The starting design is a 64-residue minibinder, and its target is a MaoC family dehydratase from Sulfobacillus.

Target sequence: MYFEEFRPGTAYTLRPIEVTEQAILQFASVFDPQRIHLDPEFARKGPFGGLIASGYHTLSWVWSRWIEANVLGDESMGGPGLDRVEWLAPVRPGDTLTTVVTITSVRRSKSRPRGIVSMHFEVVNQDGTRVMAYDAAALVRLRPEEEG

Starting binder sequence: GKLYTYRELLRIGKRIAKENRGKSDKEIERAIRRELRKRGYPPLAAKNLARVLLARIREEEAEQ

This is the structural model for those sequences.
């Protein structure tokens, strides 16, 4: 979508994530190789009581569902960062995660031909428990002007 | 490639450790890593899984 098409208050419900042990092991073996993410028996004896997904896995997985929704699309020019990333509860094998993305603000850049779209990500599991929340911004292309 | 469960990975690791009884932990870890590589795991994943699997195997032996 071009910058001018975004409306604050619009919400998008993303396709659910089905969390599996195999996916947890696959991600963590490369990106977060702590035993709490790679060894169910070690994790069971610890404070989480069982295998949990890396918080970075959940973050990346949710983002992939957002990109799949194709709302930003090819008009996205990247983003300046994330803000207030909170991992609020463990993510476990067998969980189903549902994300709602809300457009929180839009602002045209004063110095460059682009807009800034701010978004809030709210992630809950099958029980309605919040597992993760964060804010993100995207740099988005302005609609091309028609030349006569 | 096939995604293995933890139980399958542990079974693979235990077989390799048994086949290499008497060798050092580093040697056994390398053998597990080579087997995971043959099964299609990327280099970093095979390295990290081999380390964790051997640690678990040694803990189980100590629990007996």
């Amino acid at each position: 979508m071009y910058f001018e098409e975004f409306r604050p208050g619009t919400a998008y419900t993303l396709r659910p994530i089905e969390v599996t042990e195999q996916a947890i092991l696959q991600f963590a073996s490369v990106f977060d190789p702590q035993r709490i993410h790679l060894d169910p028996e070690f994790a069971r004896k610890g404070p989480f009581g069982g295998l949990i997904a890396s918080g970075y896995h959940t973050l990346s997985w949710v983002w992939s569902r957002w990109i799949e929704a194709n709302v930003l699309g090819d008009e996205s020019m990247g983003g300046p960062g994330l803000d207030r990333v909170e991992w609020l509860a463990p993510v476990r094998p067998g969980d189903t995660l549902t994300t709602v993305v809300t457009i929180t603000s839009v602002r045209r850049s004063k110095s460059r031909p682009r807009g800034i779209v701010s978004m809030h990500f709210e992630v809950v599991n099958q029980d309605g428990t919040r597992v993760m929340a964060y804010d993100a911004a995207a740099l988005v292309r302005l609609r091309p002007e028609e030349e006569g | 490639g096939k995604l293995y469960t933890y139980r399958e990975l542990l079974r693979i690791g235990k077989r390799i450790a048994k086949e290499n009884r008497g060798k050092s932990d580093k040697e056994i870890e390398r053998a597990i890593r080579r087997e995971l590589r043959k099964r299609g795991y990327p280099p970093l994943a095979a390295k990290n899984l081999a380390r964790v699997l051997l640690a678990r195997i040694r803990e189980e032996e100590a629990e007996q």

All structures and outcomes described here are computed predictions, with no experimental measurement behind them.

The binder lies against a largely helical patch of the target, mainly through its own third helix. Along that helix, L44 meets target V30, L49 meets target S29, and V52 rests against target R35, L38 and D39. Binder N48 and R51 hydrogen-bond to the target backbone at S29 and P33, respectively. Further along, binder R56 lies against target D39 and E41, while binder E59 and E63 form salt bridges with target R35 and K45.

Near the binder's N-terminus, L3 leans on target Q22 and Q26. Y6, in the first helix, contacts target D39 and P40, hydrogen-bonds to D39, and makes a backbone hydrogen bond to target E21.

Every substitution is in the binder. Each mutant is built from, and compared with, the parent sequence, meaning the best design so far.

Assuming the binder acquires T5->Y/L44->W/R51->L, the complex is predicted to be far less stable. The mutant has no reliable placement on the target, so we reason from the parent's contacts. Tryptophan may be too bulky beside target V30, and leucine cannot supply a side-chain hydrogen bond to the backbone of target P33. The three effects cannot be separated.

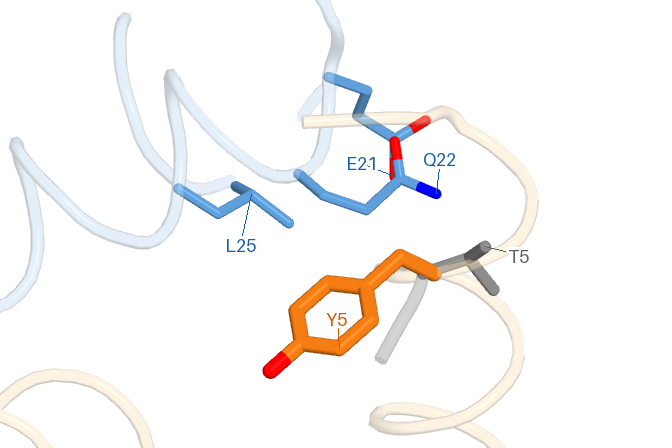
T5->Y near target E21, Q22 and L25, overlaid on the parent's pose, with the old side chain gray, the new one orange and target residues blue. Here and below, any dashes link polar atoms that lie close in one sampled model; the text goes by what most predictions agree on, which may be fewer bonds.

Carrying A45->L/E59->D, the binder is greatly impaired in predicted binding, and its position becomes uncertain. Binder A45 only grazes target S29 and V30, but slight contact need not mean room for a leucine. Aspartate keeps the charge that pairs with target R35, on a shorter side chain. Either change could be responsible.

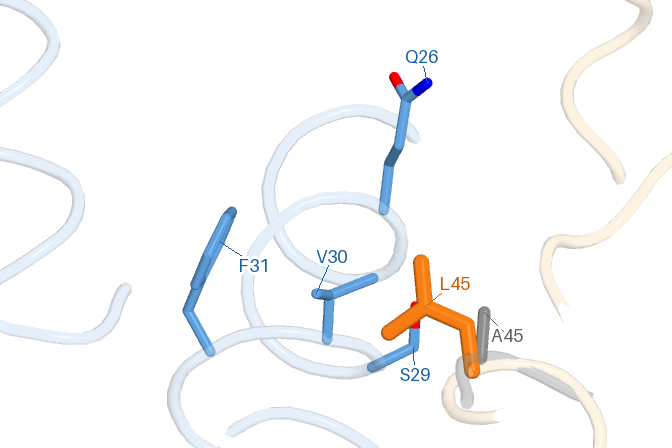
A45->L overlaid on the parent's pose, with target Q26, S29, V30 and F31.

Where T5->N/A45->S/E59->W is made, the modelled affinity falls steeply, and no dependable complex emerges. The first two substitutions affect residues that hardly reach the target. The third replaces the acidic partner of target R35 with a large neutral ring, a plausible cost that this mutant does not isolate.

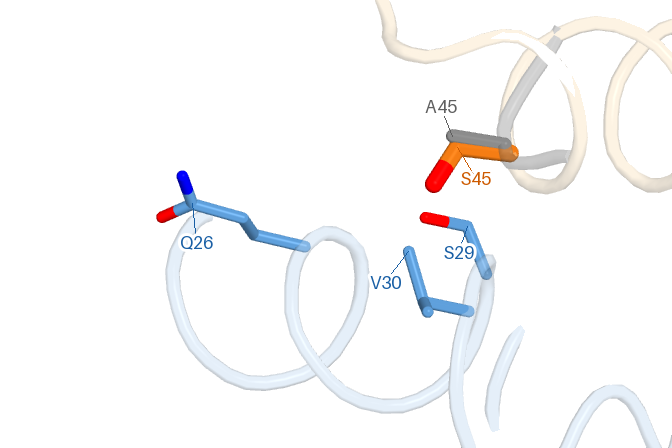
A45->S overlaid on the parent's pose, with target Q26, S29 and V30.

With L3->M, the complex is predicted to be far more stable. In the binder's N-terminal loop, leucine lies against target Q22 and Q26, whereas methionine here contacts Q26 alone. A flexible, unbranched chain may settle more easily on this surface, but the contacts do not account for so large a gain. This mutant becomes the parent sequence.

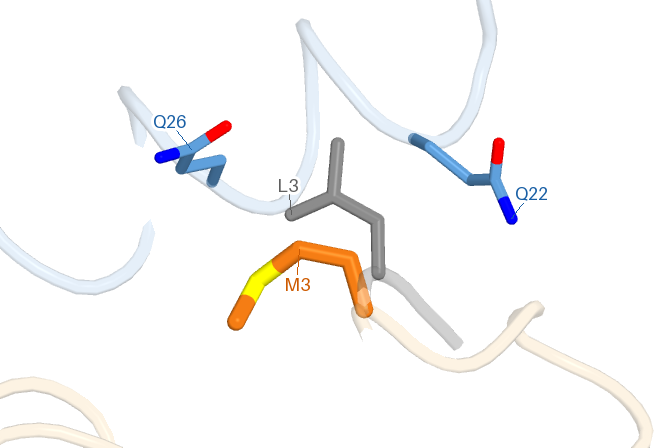
L3->M with target Q22 and Q26.

A binder carrying T5->Q/L44->I/E63->L is expected to bind much more weakly, and it cannot be placed with confidence. Glutamine lengthens a marginal loop residue, and isoleucine reshapes the hydrophobic group facing target V30. Leucine at 63 removes the charge that pairs with target K45, the most obvious chemical loss, though not a proven cause.

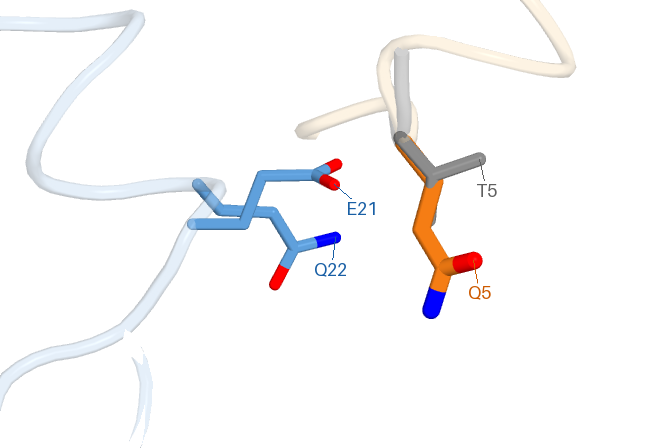
T5->Q overlaid on the parent's pose, with target E21 and Q22.

Where Y6->A is made, predicted affinity drops sharply. Alanine keeps the backbone hydrogen bond to target E21 and still touches target P40, but both the packing and the hydrogen bond with target D39 disappear. Since this is a single substitution, we can infer that the tyrosine side chain matters, through its ring, its hydroxyl or both.

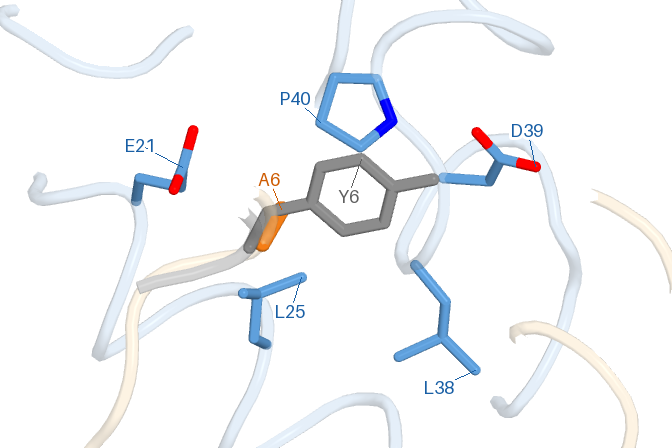
Y6->A with target E21, L25, L38, D39 and P40.

Should the binder acquire Y6->S/G13->A/A55->Q, the computed complex is far less stable, with no well-defined arrangement. Serine has a hydroxyl, but is probably too short to put it where tyrosine does, near target D39. Binder G13 has no consistent contact with the target, and binder A55 only brushes target R35. Position 6 is the leading suspect, given the alanine result.

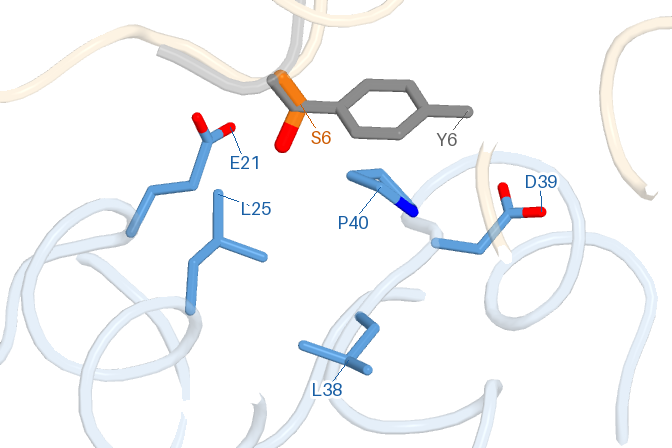
Y6->S overlaid on the parent's pose, with target E21, L25, L38, D39 and P40.

Carrying Y6->F/E8->M/R56->L, the binder is severely impaired in modelled binding and finds no convincing seat. Binder E8 lies outside the steady interface, but the other two positions both meet target D39. Phenylalanine lacks the hydroxyl, and leucine brings a nonpolar group to the carboxylate, so this acidic residue may be left poorly partnered.

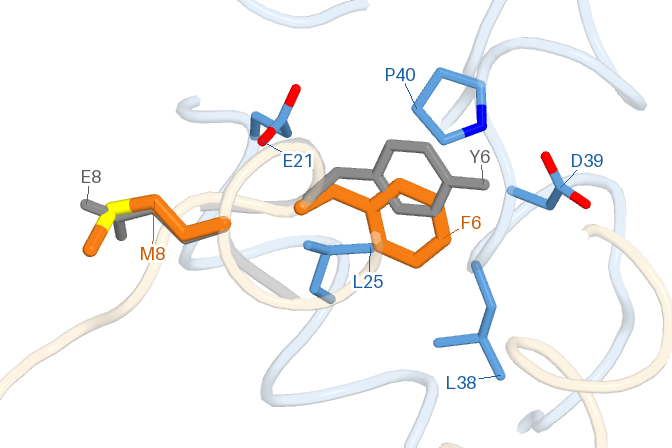
Y6->F/E8->M overlaid on the parent's pose, with target E21, L25, L38, D39 and P40.

Where A55->V/E59->L/E63->F is made, the expected affinity plunges, and the binding geometry is unresolved. The end of the binder's third helix turns hydrophobic, giving up the acids that pair with target R35 and K45. These basic residues probably prefer charged partners, although the added bulk at 55 could also contribute.

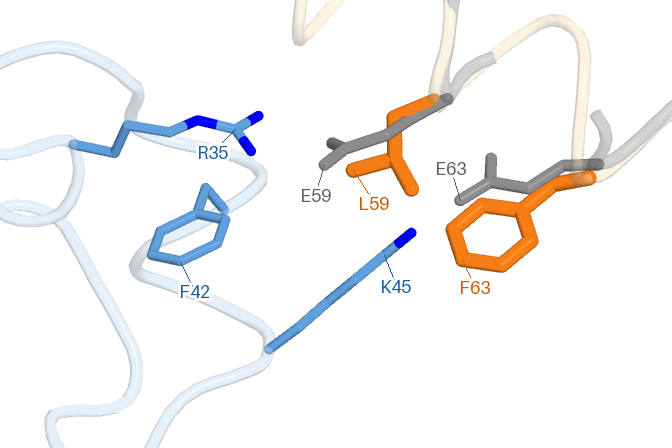
E59->L/E63->F overlaid on the parent's pose, with target R35, F42 and K45.

Assuming the binder acquires A55->Q alone, the complex is predicted to be about as stable as before. Glutamine lies against target R35, which alanine scarcely reaches. An added contact need not bring a net gain, perhaps because holding a flexible side chain still has its own cost. The parent sequence stays as it is.

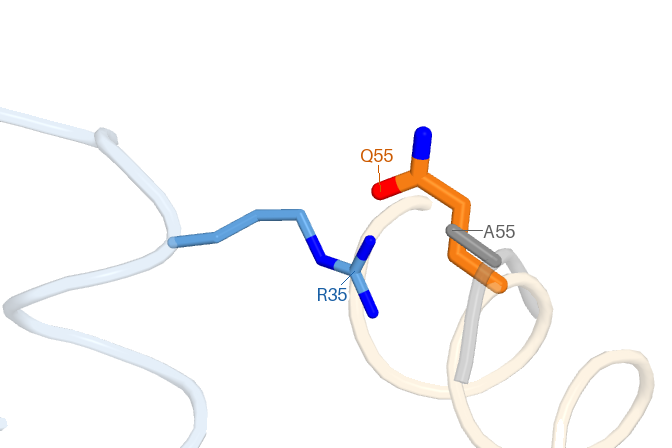
A55->Q with target R35.

With Y6->F/I32->L/E59->A, the binder is much poorer in predicted binding, and no trustworthy pose results. It gives up the hydroxyl directed at target D39 and the carboxylate paired with target R35. Binder I32, in the second helix, has no regular target contact, so any effect there is presumably indirect.

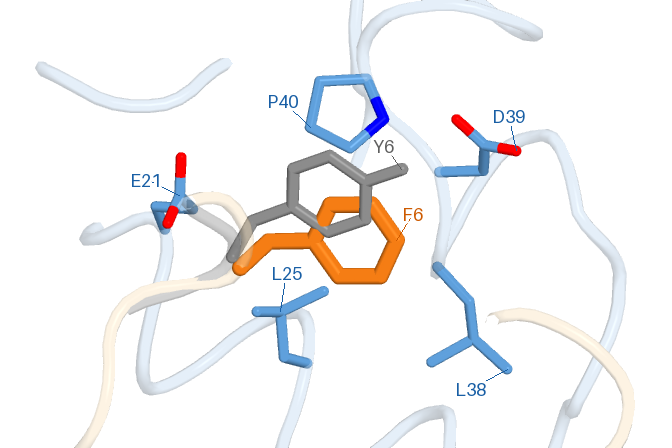
Y6->F overlaid on the parent's pose, with target E21, L25, L38, D39 and P40.

Where R56->L is made by itself, modelled affinity falls a long way, and the binder's placement becomes unreliable. Arginine sits near the like charges of target R35 and K45, so removing it might look helpful. However, it also lies against target D39 and E41, and the likely lesson is that these acids need a polar neighbor.

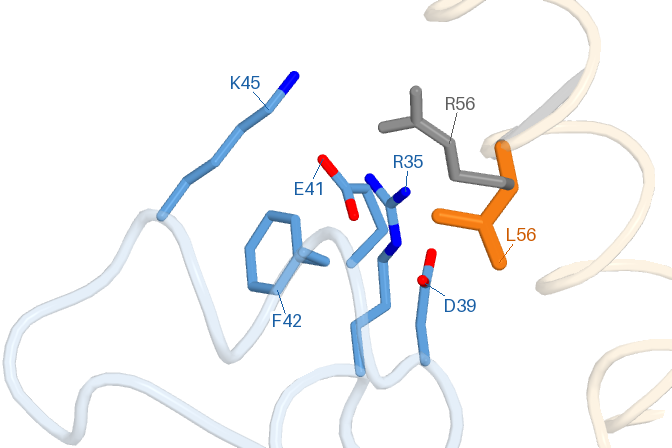
R56->L overlaid on the parent's pose, with target R35, D39, E41, F42 and K45.

If the binder acquires Y6->V, the complex is expected to be far less stable, again without a settled geometry. Valine is hydrophobic, but has neither tyrosine's reach toward target D39 nor its hydroxyl. Together with the alanine mutant, this suggests that a small nonpolar group is not enough here.

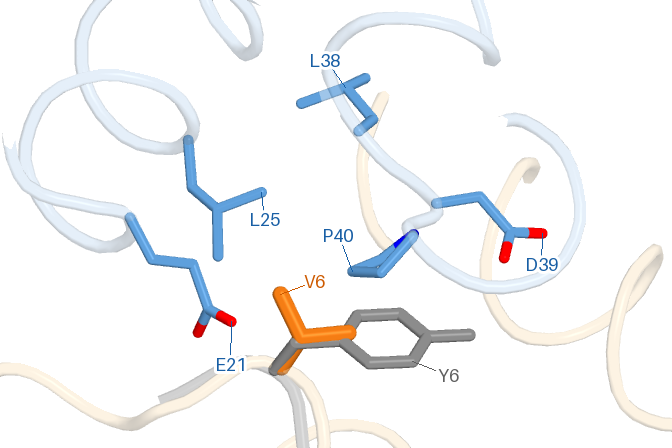
Y6->V overlaid on the parent's pose, with target E21, L25, L38, D39 and P40.

Carrying L44->I/A55->Q/E59->D, the binder is improved in predicted binding. Isoleucine keeps the contact with target V30, and glutamine rests against target R35. Aspartate preserves the salt bridge to R35 and, unlike the glutamate, is not close to the like charge of target D39. Binder R56 also gains a salt bridge with D39.

A better arrangement of charges may explain the gain, but no one substitution can be credited. Notice that each has already appeared in a much poorer combination, so a group's outcome says little about any one member. All three enter the parent sequence.

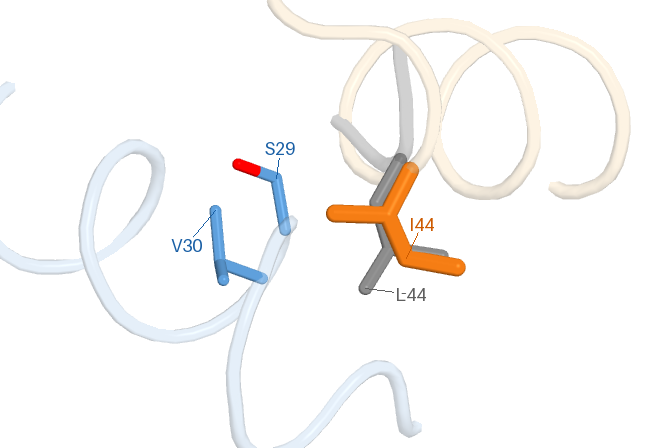
L44->I with target S29 and V30.

Where M3->F/Y6->H/A45->Y is made, computed affinity declines steeply, and the binder has no assured position. In the current parent, M3 lies against target Q22 and Q26 with a backbone hydrogen bond to Q22, and binder A45 sits against target S29. Aromatic rings may crowd both places, while histidine may fall short of target D39.

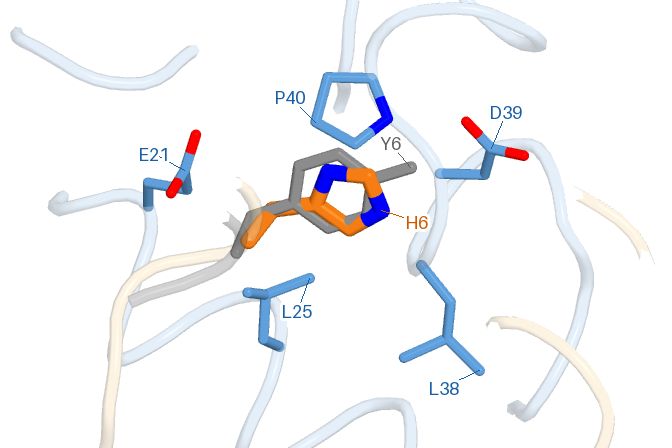
Y6->H with target E21, L25, L38, D39 and P40.

Assuming the binder acquires M3->K/Y6->F/V52->L, the predicted complex is less stable. Lysine still touches target Q22, but loses the backbone hydrogen bond to it and the contact with target Q26. Phenylalanine keeps the backbone bond to target E21 and lies against target L38, D39 and P40, without hydrogen-bonding to D39.

Leucine at 52 meets target R35 and L38, as valine does, while binder R51 loses its bond to the backbone of target P33. The missing hydrogen bonds plausibly share the cost.

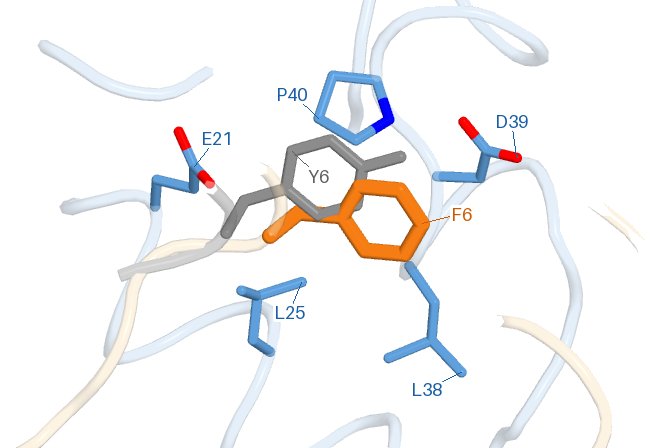
Y6->F with target E21, L25, L38, D39 and P40.

Bearing Y4->L/R56->H, the binder is improved in modelled binding. Loop position 4 remains peripheral, skimming target Q22 and now L25. Histidine stays against target D39 and E41 and trades the salt bridge with D39 for a hydrogen bond. Elsewhere, binder Y6 gains contact with target L38, and binder V52 loses contact with target R35.

Being mostly neutral, histidine may satisfy D39 while avoiding repulsion from target R35 and K45. That would fit the poor result with leucine at 56, which cannot make the bond, though position 4 may also contribute. Both substitutions join the parent sequence.

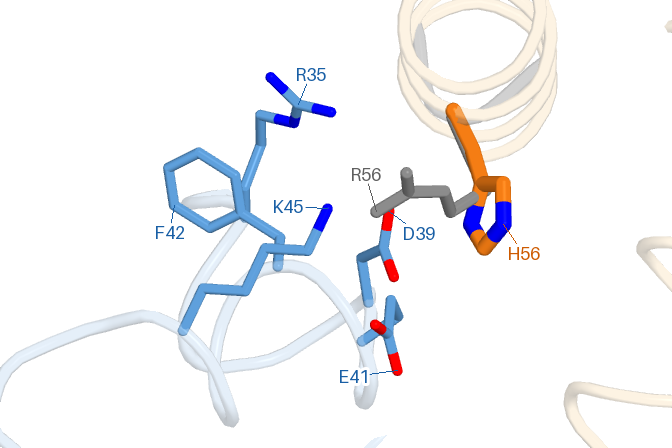
R56->H with target R35, D39, E41, F42 and K45.

Where L4->E/L49->F/V52->P is made, predicted affinity drops heavily. Glutamate at 4 stays at the margin, and phenylalanine extends the contact at 49 from target S29 to L25 and L38 as well. Proline, however, only grazes target R35, L38 and D39, where valine rests against L38. It also lacks a backbone NH and may distort the binder's third helix, though it is not tested alone.

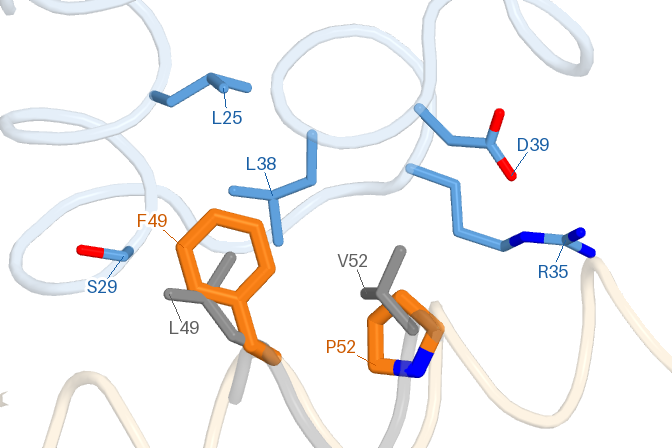
L49->F/V52->P with target L25, S29, R35, L38 and D39.

The best design overall therefore carries L3->M/Y4->L/L44->I/A55->Q/R56->H/E59->D. It is predicted to bind far better than the starting design, and its interface is modelled with confidence.

Final binder sequence: GKMLTYRELLRIGKRIAKENRGKSDKEIERAIRRELRKRGYPPIAAKNLARVLLQHIRDEEAEQ

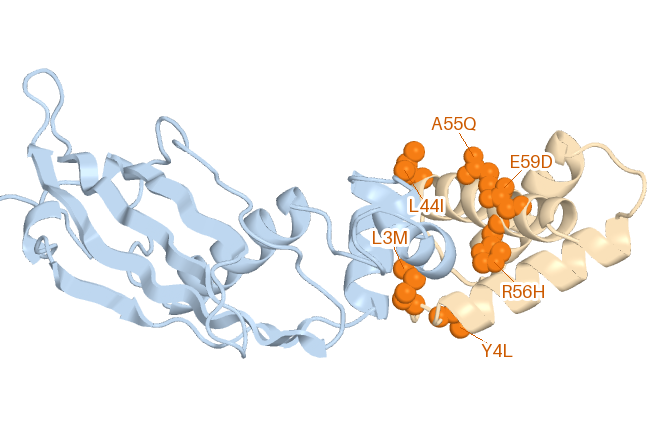
The whole final complex, with the target pale blue, the binder pale orange and side chains that differ from the start as orange spheres.

For this target, the predictions favor polar partners on either side of its D39. At binder position 6 that means tyrosine, whose ring covers target L38, D39 and P40 and whose hydroxyl can hydrogen-bond. At 56 it means a polar residue such as histidine. Methionine is favored at binder position 3, against target Q22, L25 and Q26, and is the only substitution to give a predicted gain alone.

Along the binder's third helix, the favored design places modest nonpolar side chains at I44, A45, L49 and V52, facing target V30, S29 and L38. It keeps N48 and R51 for hydrogen bonds to the target backbone, and acids at 59 and 63 for target R35 and K45. Glutamine at 55 is tolerated.

The clearest things to avoid are small side chains at binder position 6 and leucine at 56. With less certainty, because they appear only in combinations, the predictions also disfavor bulky residues at 44 and 45, proline at 52, and loss of the negative charge at 59 or 63.